Minibinder variants against a sigma-70 factor

The target is the DNA-directed RNA polymerase sigma-70 factor from Gammaproteobacteria.

Target sequence: MFERSDETLIKQALKGKKSAWIALVKRYEKPLYNYALRMVSNPDDALDLMQDVFVAVFRNLSSFRGDSPFKGWLFKIAHYRCIEFYRKKKPTQSLDDSPEPEEIDDTACPEGSLSTGQQVIGIQNALQHLPMNQKLVVELKFFQHATFDEIAKQLGISVNTAKSRLYSGLDKLKEYVELDYV

Starting binder sequence: DEDEDEDEIMDEMERQFEALYERFWEVRARLAADDDDDDDAALEAELIQLQFDIIELMQKMAYYEEKNQENQ

The two are predicted to dock like this:
Amino acid sequence: MFERSDETLIKQALKGKKSAWIALVKRYEKPLYNYALRMVSNPDDALDLMQDVFVAVFRNLSSFRGDSPFKGWLFKIAHYRCIEFYRKKKPTQSLDDSPEPEEIDDTACPEGSLSTGQQVIGIQNALQHLPMNQKLVVELKFFQHATFDEIAKQLGISVNTAKSRLYSGLDKLKEYVELDYV
Amino acid sequence: DEDEDEDEIMDEMERQFEALYERFWEVRARLAADDDDDDDAALEAELIQLQFDIIELMQKMAYYEEKNQENQ
């Protein structure tokens, strides 16, 4: 089964070959949808996020330099679009200071329908309790198999910051899983 | 040679993580499909153990990579 490389598909897609773009989408739609399901709370939002990411990837494909694997670049765009998706769900902060609403979300995490009495148990529920910046690092490290150096480059943070976020995220995941089953 | 051994160890942990995560989703899907089965208690216990195993493996993988970066 001889598949064209990402580099080959990208070159062909940039020349306007639709079949090359379709092949890129087919290659990455499942991992991207699974990413979206981990990052947002419902399947309809996950589909919207995935579609938004592919639109952004298509619009920016000519900016891909090939200095790094395409998968990493694609998921960098996905992380940016995911952050923007969350901003749209909280459109009230026109000010940088975010001076008013109750800042309960920084620490408490979005608790969605997870506390509705149905024991929807598991690491997915625990991930929903993570701050977005920790959730992104956990996602990159374990589901995308990125190194700390790659995570730092993708998110525009220091390696030490990436490590700190990962360990804090893992501690919270462990805490939430233990609380659900004690 | 040491670099190859470290890559093989990390690759093995990544395969273990994928296997645990696949089993986690399989058990979760079976729980979602059942509505009144006594097997649910055993599946829930397995699900709980899988999640602790996944988290423990995540911690192990992160520690292993950090140690290797210090060694260069």

All structures and binding changes here are computational predictions, not measurements.

1. F17N+M58W. In the starting binder, the initial working design, Phe17 on helix 1 and Met58 on helix 2 both rest against target Phe142 and Phe143, and Met58 also reaches Ile123 and Leu170. Predicted binding with F17N+M58W worsens. The variant has no reliable placement, so its contacts are unknown. A polar asparagine may suit this hydrophobic patch poorly, or tryptophan may crowd it.

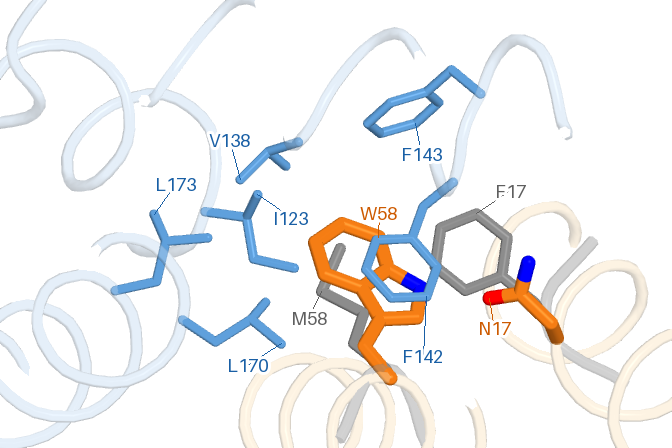
M58W and F17N near target Ile123, Phe142, Phe143 and Leu170, with old side chains gray, new ones orange and target residues blue. These views use one predicted model apiece and draw its polar contacts as dashes; the text follows the consensus of the predictions, so the two can differ.

2. Y21G+F24L. On binder helix 1, Tyr21 lies against target Phe143, and Phe24 against target Gly122 and Ile123. The pair is computed to be unfavorable for binding. No dependable bound arrangement emerges. Losing both rings probably removes useful packing surface, and glycine may also destabilize the helix.

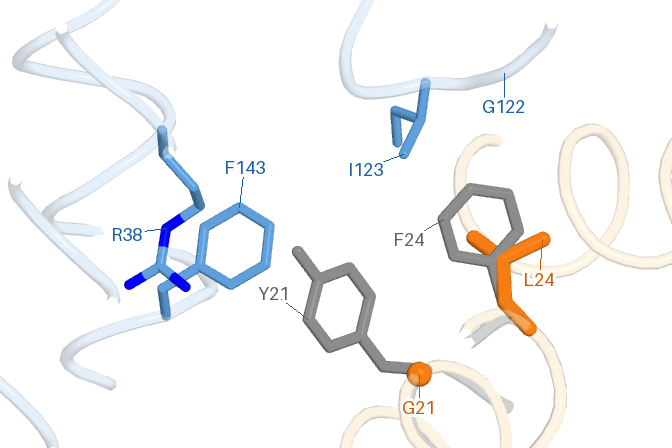
F24L and Y21G with target Arg38, Gly122, Ile123 and Phe143.

3. F17I+M61F+A62Y. Binder Phe17 touches target Phe142 and Phe143, while on helix 2, Met61 meets target Phe142 and Ala62 meets target Tyr167. The variant's predicted affinity is far lower than the working design's. Its position on the target is uncertain. Tyrosine may not fit where alanine sits, though either mutation beside target Phe142 could also be responsible.

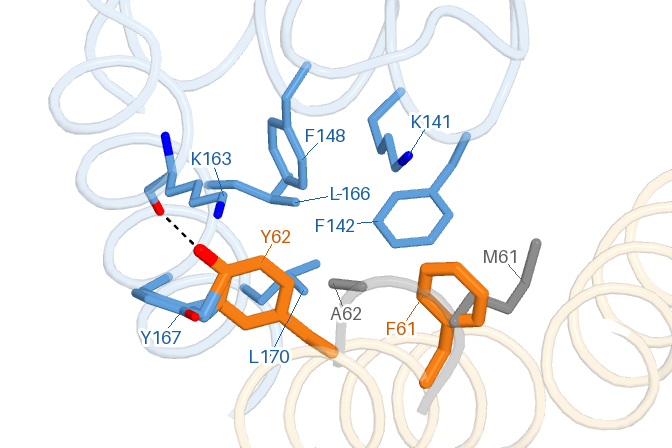
A62Y and M61F near target Phe142, Phe148, Leu166 and Tyr167.

4. R28K+I54N+E65K. Binder Arg28, on helix 1, hydrogen-bonds to target Gln124, and Ile54, on helix 2, contacts target Ile123. Farther along, Glu65 forms a salt bridge with target Lys141, touches Thr147 and Phe148, and hydrogen-bonds to the Phe148 backbone. Engineered into the working design, these mutations greatly loosen modelled binding. The new contacts cannot be assigned. Lysine at 65 plausibly turns attraction to target Lys141 into repulsion, and asparagine at 54 may spoil a hydrophobic contact.

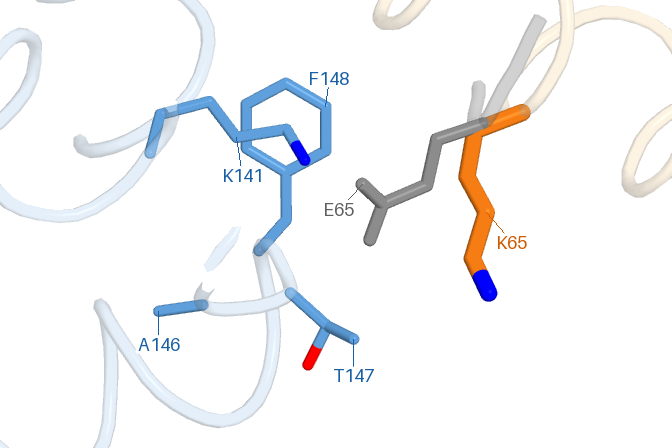
E65K with target Lys141, Ala146, Thr147 and Phe148.

5. E14R+I55Y. Binder Glu14, on helix 1, leans on target His145, and Ile55, on helix 2, sits against target Leu173, Lys174 and Val177. Judged against the working design, E14R+I55Y confers about the same predicted binding, and is not kept. Arg14 still touches target His145 but lies near the like-charged Lys141. Tyr55 trades target Val177 for Leu170, where it also hydrogen-bonds to the backbone. Both positions may be tolerant, or a gain at one may cancel a loss at the other.

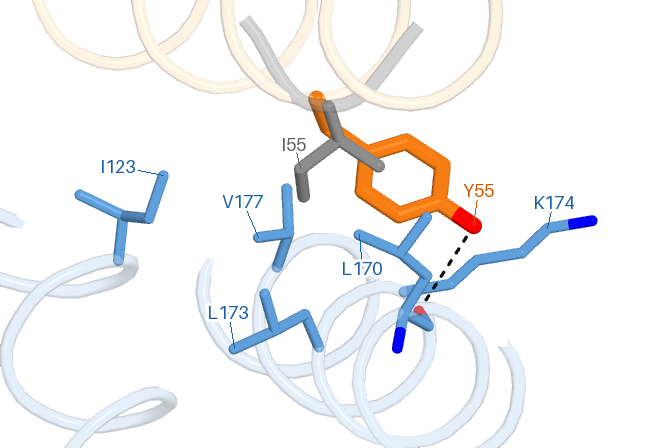
I55Y among target Leu170, Leu173, Lys174 and Val177.

6. F24Y+I48S. Binder Phe24 covers target Gly122 and Ile123, and Ile48, on helix 2, contacts target Tyr181. Predicted binding with F24Y+I48S improves, and this becomes the working design. Tyr24 stays against target Ile123 and adds a hydrogen bond to the Gln124 backbone, while Ser48 makes no lasting contact. The tyrosine hydroxyl may help by adding a polar anchor without sacrificing the ring, but its effect cannot be separated from the serine's.

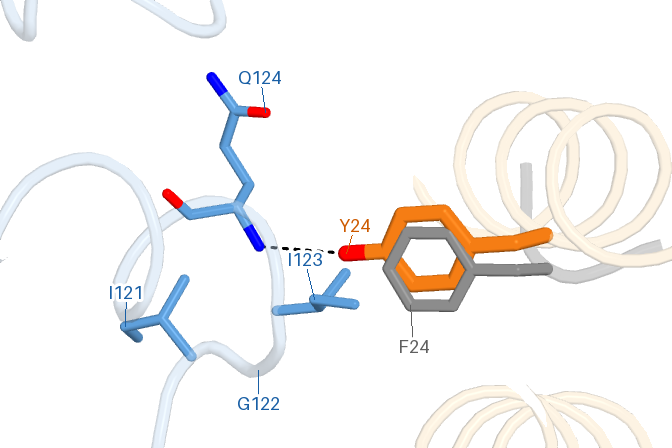
F24Y beside target Ile121, Gly122, Ile123 and Gln124.

7. S48V+E65T. Binder Ser48 has no regular partner, whereas Glu65 engages target Lys141, Thr147 and Phe148. The computed effect on binding is unfavorable. Val48 picks up target Tyr181, but Thr65 keeps only the packing against target Phe148, losing both the salt bridge and the backbone hydrogen bond. Those losses probably outweigh anything the valine adds.

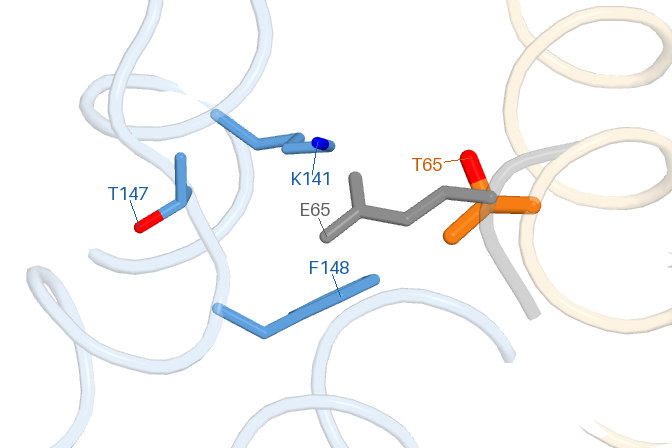
E65T beside target Lys141, Thr147 and Phe148.

8. S48D+Q51E. Binder Ser48 lacks a stable contact, and Gln51, one turn along helix 2, lies on target Gly122 and Ile123 and hydrogen-bonds to the Ile123 backbone. Expected affinity is lower than the working design's. Asp48 touches and hydrogen-bonds to target Tyr181, Glu51 leaves target Ile123 and bonds to the Gly122 backbone, and binder Arg28 gains target Ile121. The new bonds may not repay the lost hold on Ile123 or the cost of partly removing two charges from water.

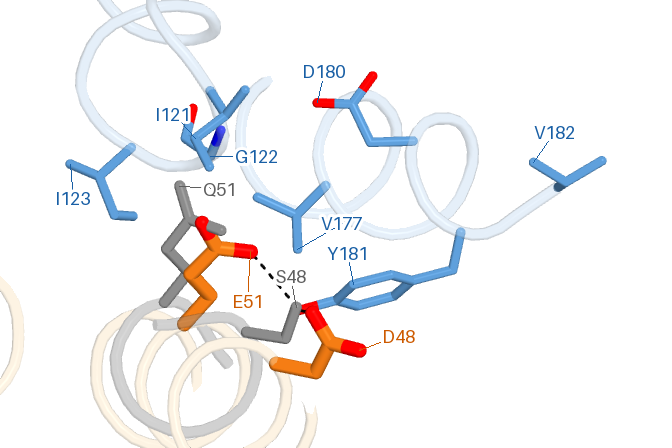
Q51E and S48D near target Gly122, Ile123, Asp180 and Tyr181.

9. E14M+F17L+Q69L. Binder Glu14 touches target His145, Phe17 meets target Phe142 and Phe143, and Gln69, late in helix 2, hydrogen-bonds to target Lys163. Built into the working design, these mutations sharply loosen predicted binding. The complex is too uncertain to show contacts. Leucine at 69 cannot make the side-chain hydrogen bond, and since asparagine, isoleucine and leucine at 17 all accompany losses, the missing ring is also a suspect.

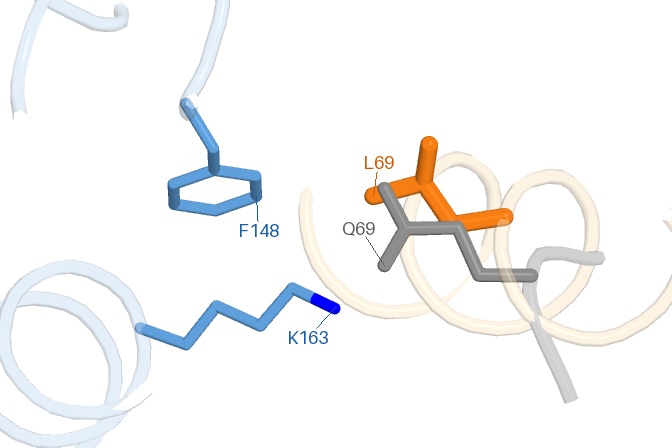
Q69L with target Phe148 and Lys163.

10. E14N+Y21W. Binder Glu14 rests on target His145, and Tyr21 on target Phe143. Judged against the working design, E14N+Y21W confers improved predicted binding, and both mutations are carried forward. Asn14 retains target His145, while Trp21 spans target Ile123, Leu127 and Phe143. The larger indole likely fills this hydrophobic surface better, although Asn14 may contribute too.

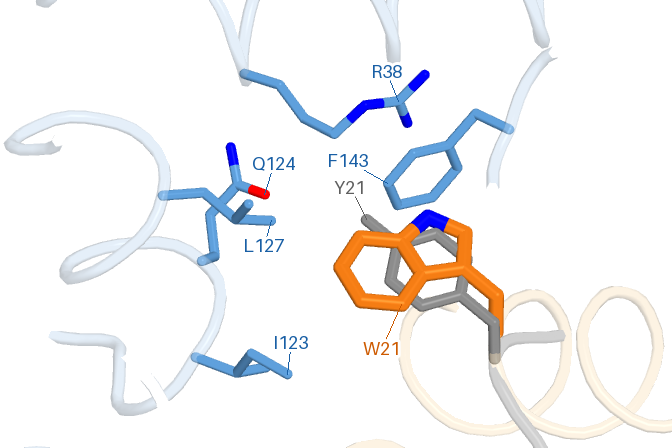
Y21W among target Arg38, Ile123, Leu127 and Phe143.

11. E18N+E22D. On binder helix 1, Glu18 touches and hydrogen-bonds to target His145, and Glu22 has no consistent partner. Modelled binding with E18N+E22D roughly holds, and the working design stays as it is. Asn18 keeps the hydrogen bond, and Asp22 remains unengaged. This suggests that position 18 needs neither glutamate's length nor its charge to serve target His145.

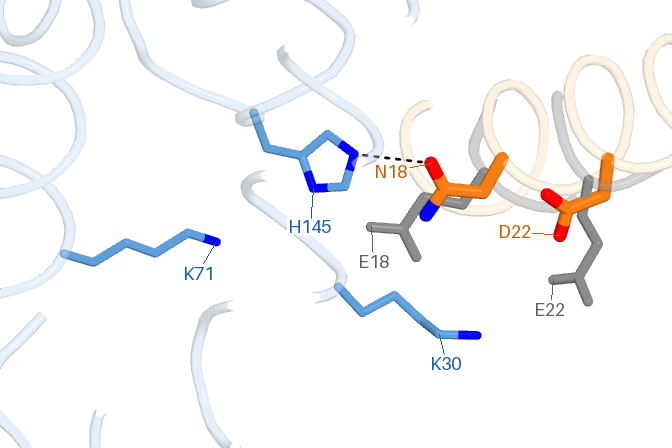
E18N and E22D with target Lys30, Lys71 and His145.

12. M58V+A62N. Binder Met58 now lies against target Phe142 and Leu170, and Ala62 against target Tyr167. The pair is predicted to be strongly unfavorable for binding. The variant cannot be placed with confidence. Valine has less reach than methionine, asparagine may crowd the alanine site, and both are poorer helix formers. Any of these could contribute.

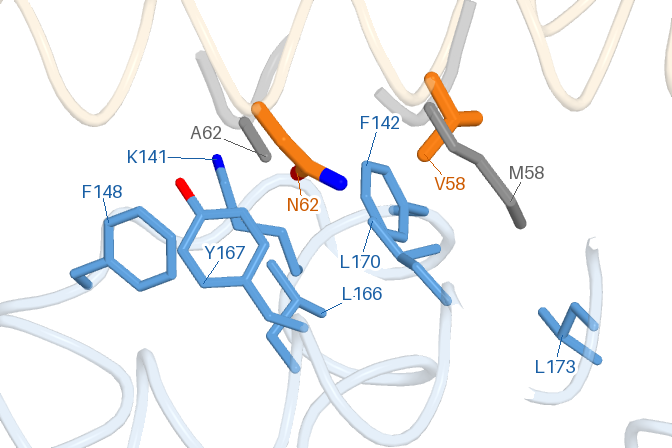
M58V and A62N near target Phe142, Tyr167, Leu170 and Leu173.

13. N14E+W21M. Binder Asn14 contacts target His145, and Trp21 bridges target Ile123, Leu127 and Phe143. Computed affinity is far lower than the working design's. There is no trustworthy complex to inspect. Because glutamate at 14 is compatible with the earlier working designs, losing the aromatic ring at 21 seems the likelier cause, in line with variant 2.

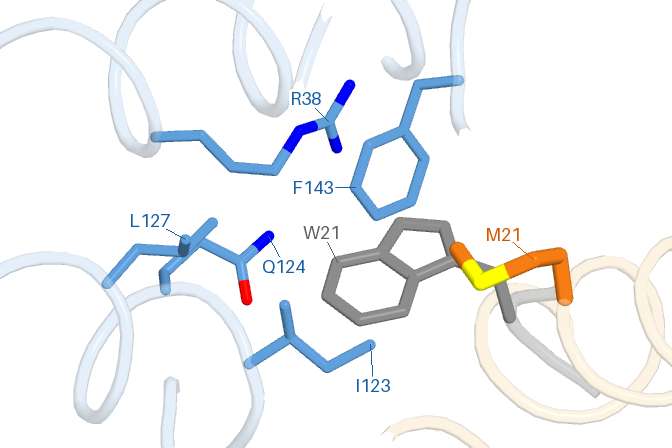
W21M among target Arg38, Ile123, Leu127 and Phe143.

14. Q59V+E66M. On binder helix 2, Gln59 only grazes target Leu170 and Lys174, while Glu66 lies against target Tyr167 and hydrogen-bonds to it. Introduced into the working design, these mutations loosen predicted binding. Val59 just brushes target Lys174, and Met66 touches target Tyr167 without the bond. Elsewhere, binder Phe52 loses target Val177 and Tyr181, and binder Ala62 loses Tyr167. The missing hydrogen bond, or a branched valine within the helix, may alter how helix 2 sits.

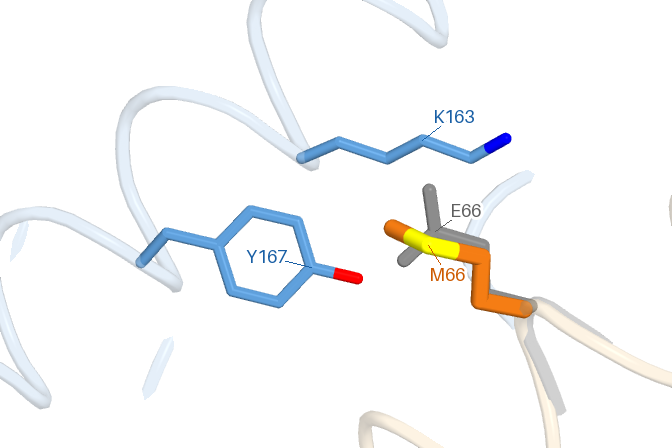
E66M beside target Lys163 and Tyr167.

15. E18D+I55L+E65D. Binder Glu18 touches and bonds to target His145, Ile55 now contacts target Ile123, Leu173 and Lys174, and Glu65 holds target Lys141, Thr147 and Phe148. Judged against the working design, the trio confers improved predicted binding and is adopted. Asp18 keeps its hydrogen bond, Leu55 adds target Val177, and Asp65 preserves the salt bridge and backbone bond while also packing against target Lys141. Binder Glu70 gains a salt bridge to target Lys163, although binder Tyr24 loses target Ile123, and binder Gln51 and Phe52 lose target Val177. Shorter acids and a reshaped hydrophobic side chain may seat the helices more snugly, but no single mutation can be credited.

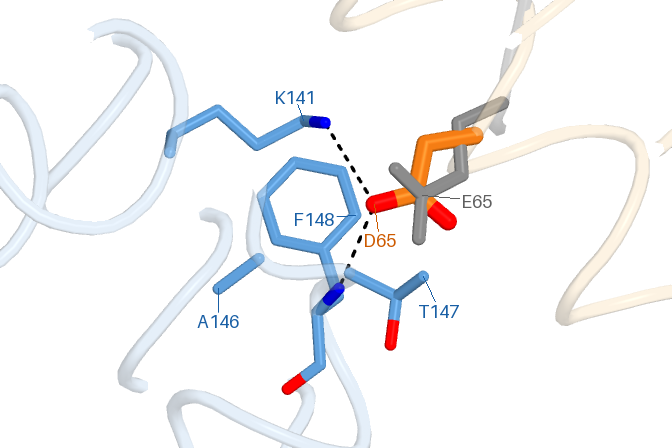
E65D beside target Lys141, Ala146, Thr147 and Phe148.

Variant 15 is the best design overall. It carries E14N+E18D+Y21W+F24Y+I48S+I55L+E65D and is predicted to bind far better than the starting binder, with a confidently modelled interface.

Final binder sequence: DEDEDEDEIMDEMNRQFDALWERYWEVRARLAADDDDDDDAALEAELSQLQFDILELMQKMAYYDEKNQENQ

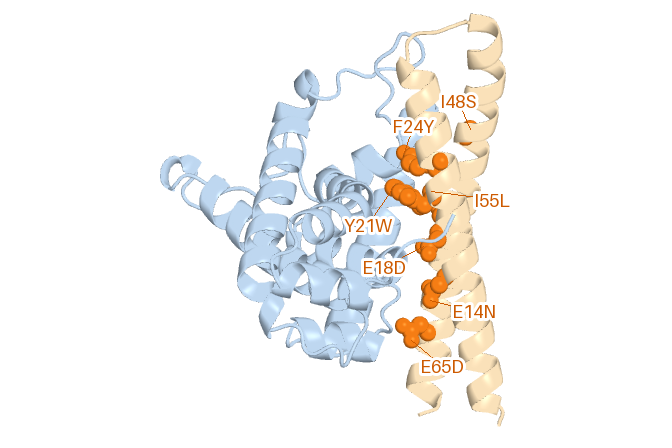
The whole final complex, with the target pale blue, the binder pale orange and side chains that differ from the start as orange spheres.

Every variant combines mutations, so preferences at single positions remain inferences. The predictions favor a hydrophobic core over target Ile123, Leu127, Phe142, Phe143, Leu170 and Leu173. Binder helix 1 supplies the aromatic rings of Phe17 and Trp21, with Tyr24 alongside bonding to the target Gln124 backbone. Helix 2 supplies the nonpolar Ile54, Leu55, Met58 and Met61, plus a small Ala62 against target Tyr167.

Around that core, the predictions favor matched polar groups on the binder: an acid at 65 for target Lys141 and the Phe148 backbone, a neutral Gln51 for the target Ile123 backbone, and a hydrogen-bonding residue at 18 for target His145. Binder Glu66, Gln69 and Glu70 tie the end of helix 2 to target Tyr167 and Lys163. Binder position 14 appears tolerant, and 48 need not touch the target. The changes to avoid are removing the rings at 17 and 21, enlarging Ala62, replacing Met58 with a bulkier or shorter side chain, putting polar residues in the core, and giving up the acids at 65 and 66.